Target, a shikimate kinase from a Verrucomicrobiota bacterium (possibly one domain of the protein): MRKPGHLWLLGLSGSGKSTLGPILARQLNLPFYDTDEIITQKAQRPIPEIFAIEGEAGFRKRETEAICEMEKQKPAVVACGGGAVLEADNRRVMQRNGTRIYLRVPLKVLEDRLRHKADRPLLTQGPLPTTLAEQLAKREIWYQESEIQLDIGPDSPERAAQRIFDKLNAES

Starting binder, an 81-residue minibinder: EAAFDLDFLSGEGADARDIRAFFRAAAEVLRERLRRGEISAEEAEEIFRERFRFYADYRLDKDLFIEYDEERVVELLRRAL

Modelled complex:
């Protein structure tokens, strides 16, 4: 069977972590967790209030606590926030307790997905490619530490999940 | 001059609710610290700018992109303090 521990889904916004996660978990008969949901439940506050009251430092501390709490759980598929890899303690937990899966999507594809996803909200949008490039520049070196790296094109979520499933089963 | 891109005081969608939740919570916390003499008005503005920038970055990471005029949002904060 697969290596024990969690399957940590990593990648930028628009990479499909929250869409692929449940599909992959179903295919593997594993639970699915999203660390932001854990943070909200533990804090008893919505994410916007956590940022407003505690700032980035408070959010990152709660994010680390959520990731550490996963060490007490049976193996699951875990979708992590895109910035979770910036904290070394988070990377250590993921490394010792399962397999990291980097969902790598070209910036152009991410941009297209984000532009097509939203009906126009009440708020206007700014230039996505520059901001995504800046986020990737800070995070890519840590995403690349993942044991599995999958180049995801404009594939359906089901097809992408199958490719991950195949890579997990391709043990020699 | 750039239009005020955050009409969060009058909006009704989930994005507007989230942005109002951020603003209300930030204003309450900063007003209390001002009242207790822990920070100056200028420090309150600096704290707000930092927290709003990180929150906006988080929203982009969750596909909830916003465009905003920082100075107009800070001016609204000044009126709430």
């Amino acid at each position: 069977m697969r290596k024990p521990g969690h399957l940590w889904l990593l990648g930028l916004s628009g990479s499909g972590k929250s869409t692929l996660g449940p599909i992959l978990a179903r295919q593997l008969n594993l639970p699915f967790y999203d660390t932001d949901e854990i943070i909200t439940q533990k804090a008893q506050r919505p994410i916007p209030e956590i940022f407003a009251i505690e700032g980035e430092a408070g959010f990152r501390k709660r994010e680390t606590e959520a990731i550490c709490e996963m060490e007490k759980q049976k193996p699951a598929v875990v979708a992590c926030g895109g910035g979770a890899v910036l904290e070394a303690d988070n990377r250590r937990v993921m490394q010792r307790n399962g397999t990291r899966i980097y969902l790598r999507v070209p910036l152009k594809v991410l941009e297209d997905r984000l532009r097509h996803k939203a009906d126009r909200p009440l708020l206007t949008q700014g230039p996505l490619p520059t901001t995504l490039a800046e986020q990737l520049a800070k995070r890519e070196i840590w995403y690349q530490e993942s044991e599995i790296q999958l180049d995801i094109g404009p594939d359906s979520p089901e097809r992408a999940a199958q490719r991950i499933f195949d890579k997990l089963n391709a043990e020699s | 001059e750039a239009a005020f891109d955050l009409d969060f005081l009058s909006g009704e969608g989930a994005d507007a609710r989230d942005i109002r939740a951020f603003f209300r919570a930030a204003a309450e916390v900063l007003r209390e610290r001002l009242r207790r003499g822990e920070i100056s008005a200028e420090e309150a503005e600096e704290i707000f700018r930092e927290r709003f920038r990180f929150y906006a970055d988080y929203r982009l990471d969750k596909d909830l992109f916003i465009e905003y005029d920082e100075e107009r949002v800070v001016e609204l904060l000044r009126r709430a303090l």

The binder's second helix lies against the target's helical stretch from Pro48 to Ile53. Its third helix runs past target Phe51 and Asp36 to Ser13, Gly82 and Arg139, and the following loop reaches target Gly14, Lys117 and Leu128. All complexes described here are modeled, and the binding outcomes are predictions drawn from them, not measurements. Substitutions are always in the binder, and each mutant is made from and compared with the incumbent, the best design up to that point.

Carrying Asp18 to Met and Tyr58 to Asn, the binder is predicted to be severely impaired in binding. In the incumbent, Asp18 of the second helix touches target Pro48, while Tyr58 of the third hydrogen-bonds to target Asp36 and rests against Ile47, Phe51 and Phe59. The mutant cannot be placed reliably on the target. Asn is probably too small to replace the ring, although either substitution could be responsible.

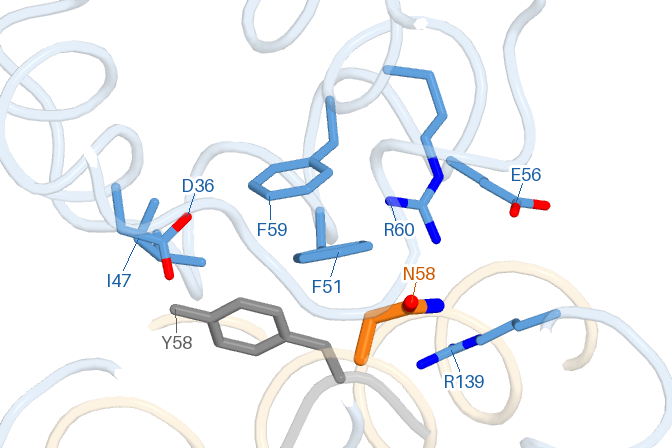
Tyr58 to Asn, overlaid on the earlier pose near target Asp36, Ile47, Phe51 and Phe59, with the old side chain gray, the new one orange and target residues blue. The close-ups each come from a single predicted structure, whose polar contacts are dashed; some don't hold up in repeat predictions, and the text doesn't count them.

If Gly13 were changed to Leu and Asp15 to Phe, binding would probably be compromised. Neither position, in a loop and the second helix respectively, makes a lasting target contact before or after. Elsewhere, binder Asp57 loses its hydrogen bond to target Gln135, and binder Asp63 its packing against target Lys117, suggesting an indirect effect.

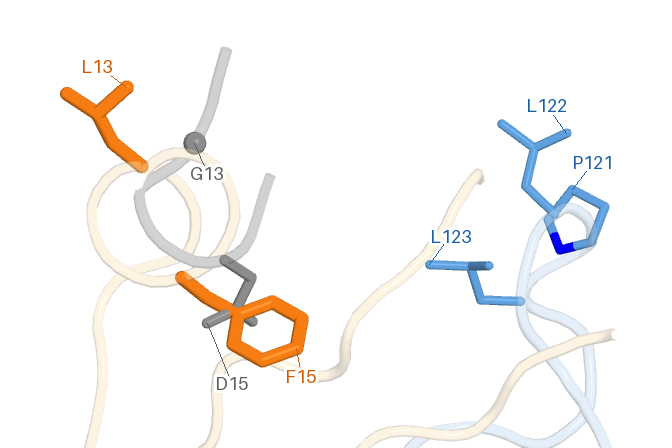
Gly13 to Leu and Asp15 to Phe, with target Pro121, Leu122 and Leu123.

Asp63 to Gln with Leu64 to Glu leaves the predicted hold on the target tighter. In the loop after the third helix, Asp63 hydrogen-bonds to target Ser13 and Gly14 and forms a salt bridge with Lys117. Gln63 instead lies against target Gly14 and Leu114, where a neutral side chain may be better suited. Position 64 stays out of steady contact, and Glu may simply suit solvent better than Leu. The contributions cannot be separated, and both substitutions pass into the new incumbent.

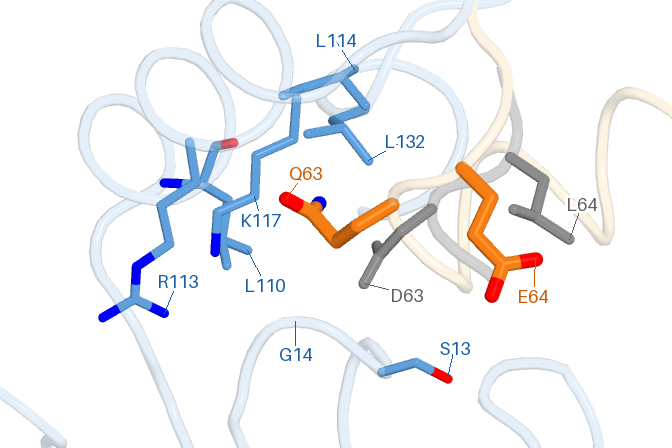
Asp63 to Gln and Leu64 to Glu, with target Ser13, Gly14, Leu114 and Lys117.

Phe22 to Asn with Asp61 to Ser likely makes this a much looser binder. Phe22, in the second helix, covers target Pro48, Phe51 and Ala52. Asp61, in the third, hydrogen-bonds to target Ser13 and the Gly82 backbone and pairs with Arg139. With both a nonpolar surface and a charge removed, the mutant has no dependable modeled position.

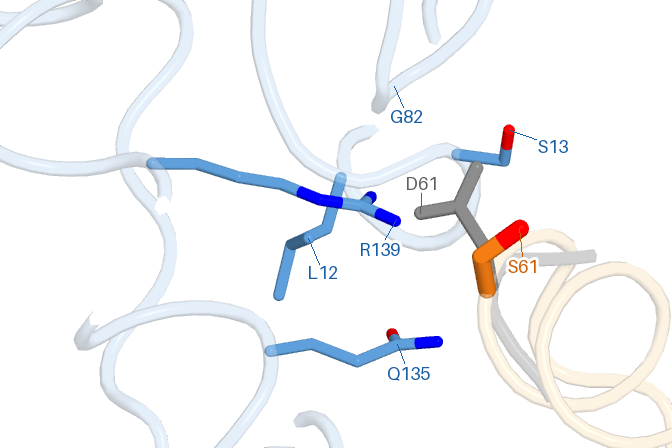
Asp61 to Ser, overlaid on the earlier pose near target Ser13, Gly82 and Arg139.

Carrying Tyr55 to Val, the binder is expected to bind far less well. From the third helix, Tyr55 spans target Pro48 and Phe51, whereas Val reaches only Phe51. Binder Phe22, Tyr58 and Leu60 also lose contact with target Phe51, Phe59 and Gln135, respectively, although binder Phe65 gains target Leu114. The large ring appears to support the packing around it.

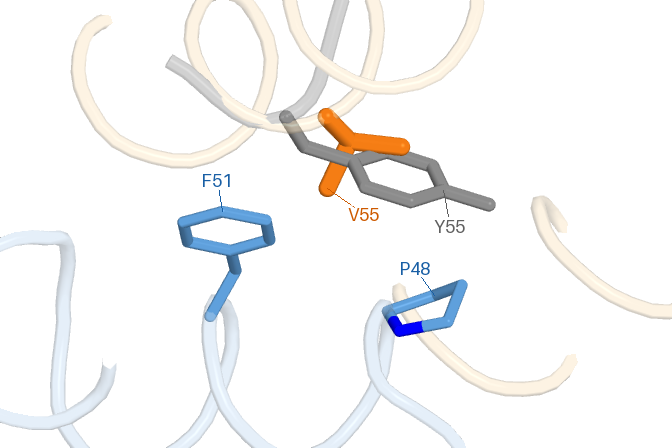
Tyr55 to Val, with target Pro48 and Phe51.

If Phe22 were replaced by Tyr, binding would probably be badly compromised. The new ring meets the same target residues, Pro48, Phe51 and Ala52, and only the contact of binder Ala26 with target Ala52 disappears. The contacts do not explain so large a loss, but the hydroxyl may be hard to accommodate on this nonpolar patch.

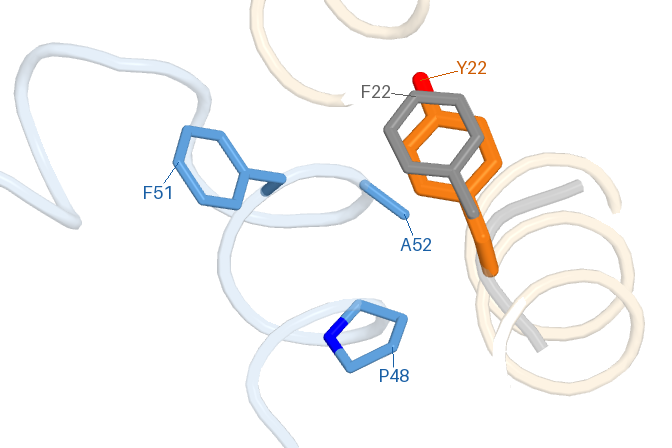
Phe22 to Tyr, with target Pro48, Phe51 and Ala52.

Val29 to Tyr with Arg51 to His leaves the binder with a firmer modeled hold. Tyr29, in the second helix, keeps the contact that Val makes with target Ile53. In the third helix, Arg51 hydrogen-bonds to the backbone of target Ala52 and Ile53 and touches Gly55. His51 bonds instead to the backbone of target Phe51 and Ala52 and nestles against Ala52, Glu54 and Gly55. A compact polar ring may fit this helix end more closely, though Tyr29 may also contribute. Both are carried forward.

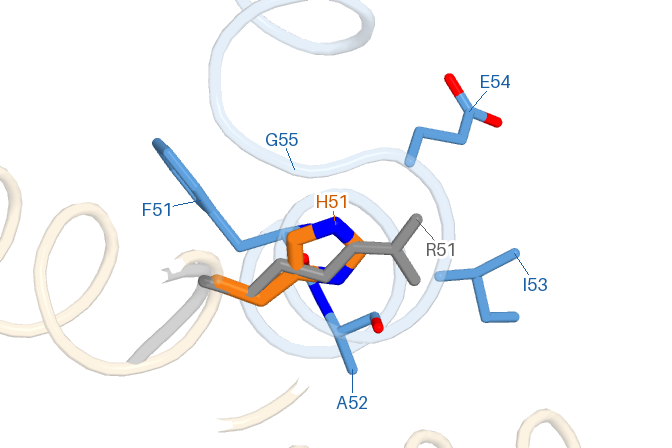
Arg51 to His, with target residues Phe51 through Gly55.

Tyr55 to Phe with Leu60 to Ile likely yields a looser binder. Phe55 preserves the contacts with target Pro48 and Phe51. Further along the third helix, Leu60 touches target Leu114, Thr131, Leu132 and Gln135, of which Ile retains only Leu132, while binder Tyr68 picks up target Leu123. The contacts point to the altered branching at position 60, but a cost from the missing hydroxyl at 55 cannot be excluded.

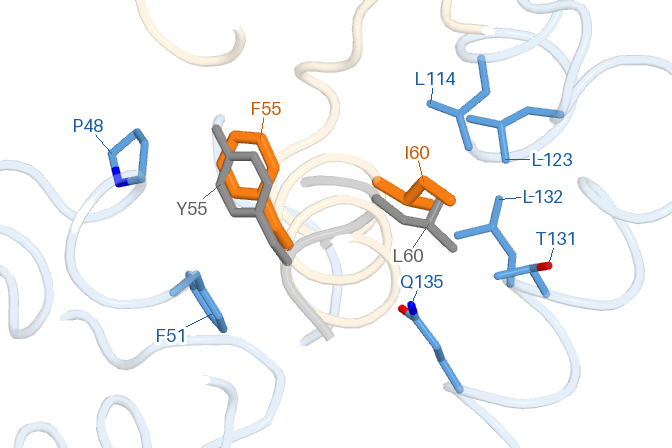
Tyr55 to Phe and Leu60 to Ile, with target Pro48, Phe51, Leu114, Thr131, Leu132 and Gln135.

Carrying Phe54 to Ala, the binder is predicted to be improved in binding. Ala, in the third helix, still touches target Phe51 and Glu56, and binder His51 gains contact with target Ile53. The ring thus seems dispensable, and removing it may let the helix settle closer. This mutant becomes the incumbent.

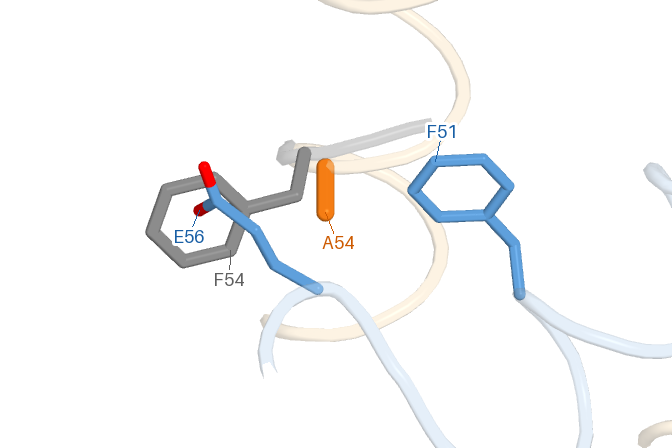
Phe54 to Ala, with target Phe51 and Glu56.

If Ala26 were changed to Lys and Phe65 to Arg, binding would probably suffer greatly. Ala26, in the second helix, only grazes target Ala52, whereas Lys presses against it and hydrogen-bonds to its backbone. Binder Asp57 also gains a bond to target Gln135. However, binder His51 loses its bond to target Phe51 and its packing with Ala52 and Ile53. In the loop, Phe65 lies among target Leu114, Leu122 and Leu128, and Arg keeps only Leu114. Crowding of His51 and a charge among the leucines are both plausible causes.

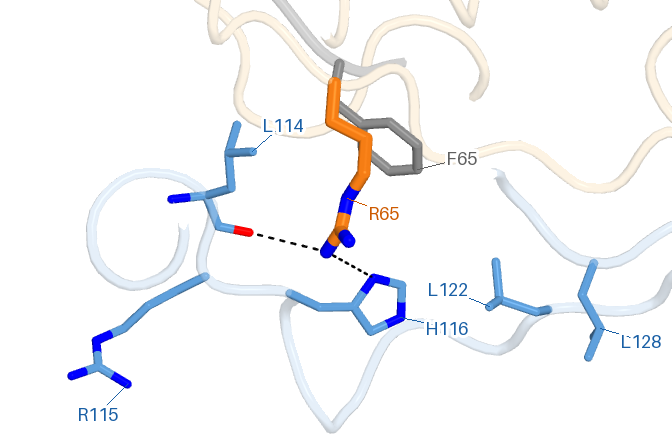
Phe65 to Arg, with target Leu114, Leu122 and Leu128.

His51 to Leu leaves the predicted hold much looser. Leu cannot form the side-chain hydrogen bonds to the backbone of target Phe51 and Ala52, and it touches only Ala52, giving up Ile53, Glu54 and Gly55. New contacts of binder Ala26, Gln63 and Asp69 with target Ala52, Ser13 and Thr124, respectively, do not compensate. This helix end appears to need a hydrogen-bond donor, which both Arg and His supply.

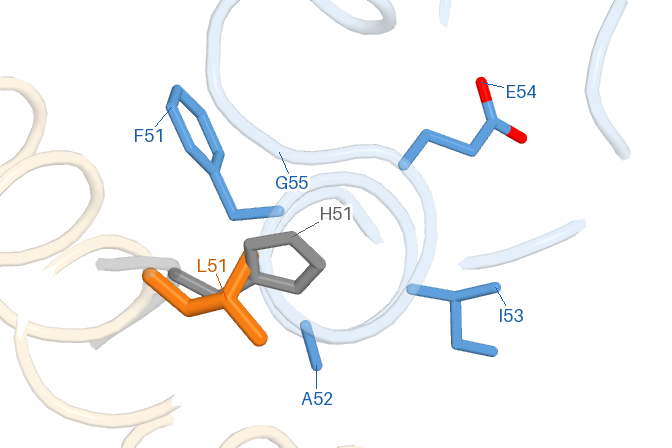
His51 to Leu, with target residues Phe51 through Gly55.

Arg24 to Lys with Gln63 to Ile likely makes the binder looser than the incumbent. Arg24, in the second helix, forms a salt bridge with target Glu49 that Lys does not maintain. Ile63 keeps target Gly14 and adds Leu110, Arg113, Leu114 and Leu132, but the backbone hydrogen bond of Gln63 to target Lys117 is lost. Binder Asp61 also loses a bond to target Ser13, while it and binder Ala26 gain packing with target Gly82 and Ala52, respectively. The added packing seems not to repay the polar losses.

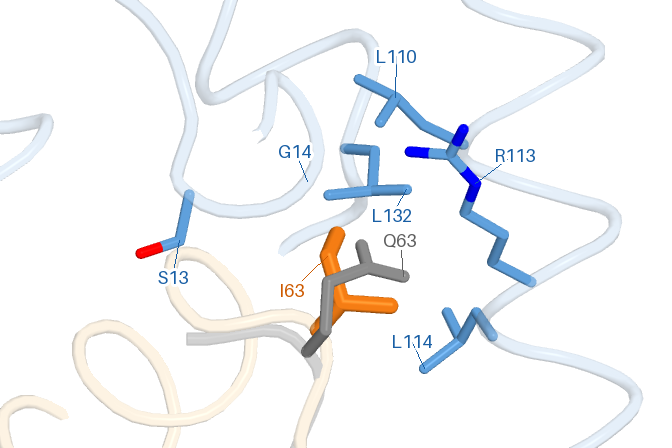
Gln63 to Ile, with target Gly14, Leu110, Arg113, Leu114 and Leu132.

Carrying Phe22 to Ile and Asp61 to Ser, the binder is computed to be strongly impaired. Ile22 touches target Pro48 but no longer Phe51 or Ala52. Ser61 keeps only the backbone-to-backbone bond with target Ser13, losing the Gly82 bond and the Arg139 salt bridge. Either loss could account for the result.

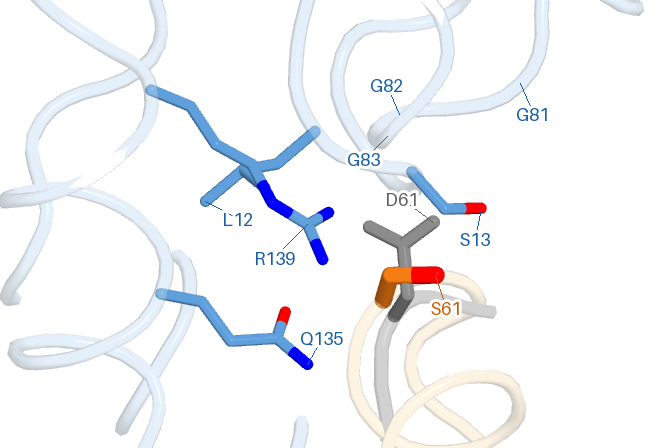
Asp61 to Ser, with target Ser13, Gly82 and Arg139.

If Phe22 were changed to Ile and Tyr55 to Asp, binding would probably be severely compromised. Both rings that cover target Pro48 and Phe51 are removed, and no reliable arrangement of the complex emerges. A carboxylate is presumably a poor partner for this nonpolar surface, though its effect is not isolated.

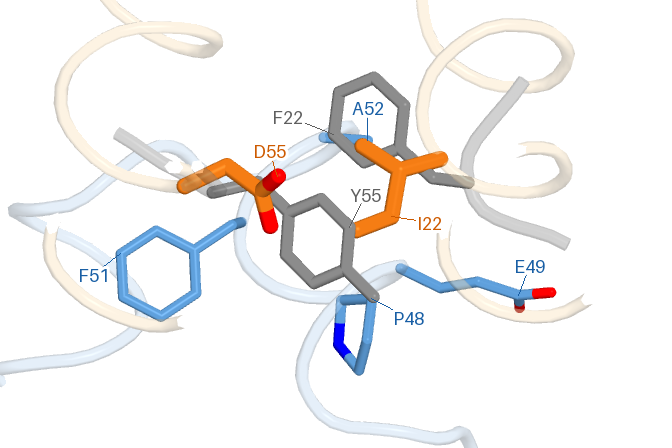
Phe22 to Ile and Tyr55 to Asp, with target Pro48, Glu49, Phe51 and Ala52.

Tyr58 to Ser leaves the modeled hold far weaker. Ser touches only target Phe51, losing Ile47, Phe59 and the hydrogen bond to Asp36. The binder shifts, separating its Leu60 from target Leu132 and breaking the backbone-to-backbone bond between its Asp61 and target Ser13. A hydroxyl apparently serves little purpose here without the ring that extends it toward target Asp36.

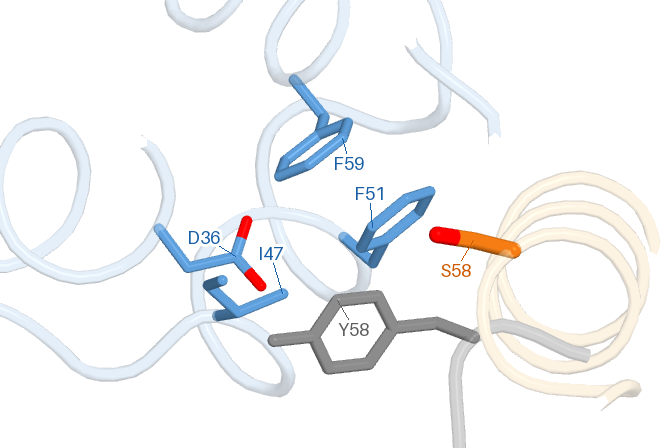
Tyr58 to Ser, with target Asp36, Ile47, Phe51 and Phe59.

Ala25 to Arg with Tyr58 to Ile likely gives a far looser binder. In the second helix, Arg25 adds target Ala52 and Ile53 to the Glu49 contact made by Ala, and binder Ala26 also meets target Ala52. Ile58 retains target Phe51 and Phe59 but loses Ile47 and Asp36. Given the Ser mutant, position 58 is the likelier cause, and nonpolar bulk alone seems insufficient.

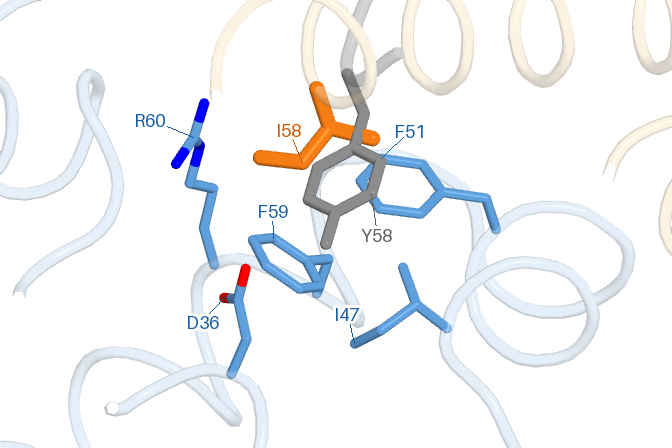
Tyr58 to Ile, with target Asp36, Ile47, Phe51 and Phe59.

The best design overall carries Val29 to Tyr, Arg51 to His, Phe54 to Ala, Asp63 to Gln and Leu64 to Glu. Its interface is modeled with confidence, and it is predicted to bind far better than the starting binder.

Final binder: EAAFDLDFLSGEGADARDIRAFFRAAAEYLRERLRRGEISAEEAEEIFREHFRAYADYRLDKQEFIEYDEERVVELLRRAL

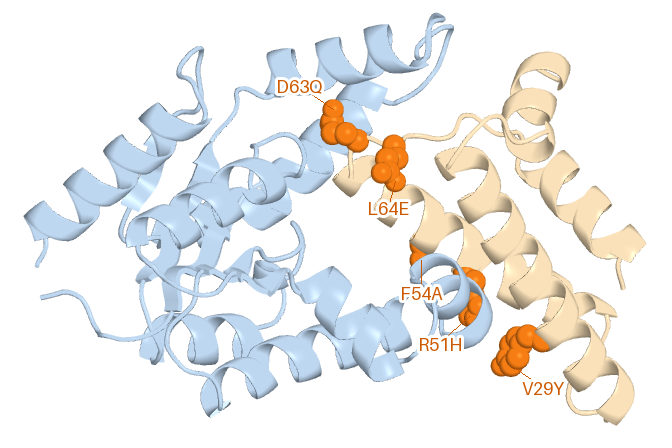
The final complex, with the target pale blue, the binder pale orange and the side chains that differ from the start as orange spheres.

Against this target, the predictions favor aromatic rings around target Pro48 and Phe51: Phe at binder position 22, Tyr at 55, and Tyr at 58, whose hydroxyl reaches target Asp36. They also favor a hydrogen-bond donor such as His at binder position 51, facing the backbone at the end of the target helix, with small Ala nearby at 54. With less certainty, because these positions change only in pairs, they favor binder Asp61 for target Gly82 and Arg139, Leu60 and Phe65 for the target's leucines, Arg24 for target Glu49, and Gln63, Glu64 and Tyr29. They disfavor smaller side chains at binder positions 22, 55 and 58, a hydroxyl on the ring at 22, a purely nonpolar residue at 51, and packing gained at the expense of established hydrogen bonds and salt bridges.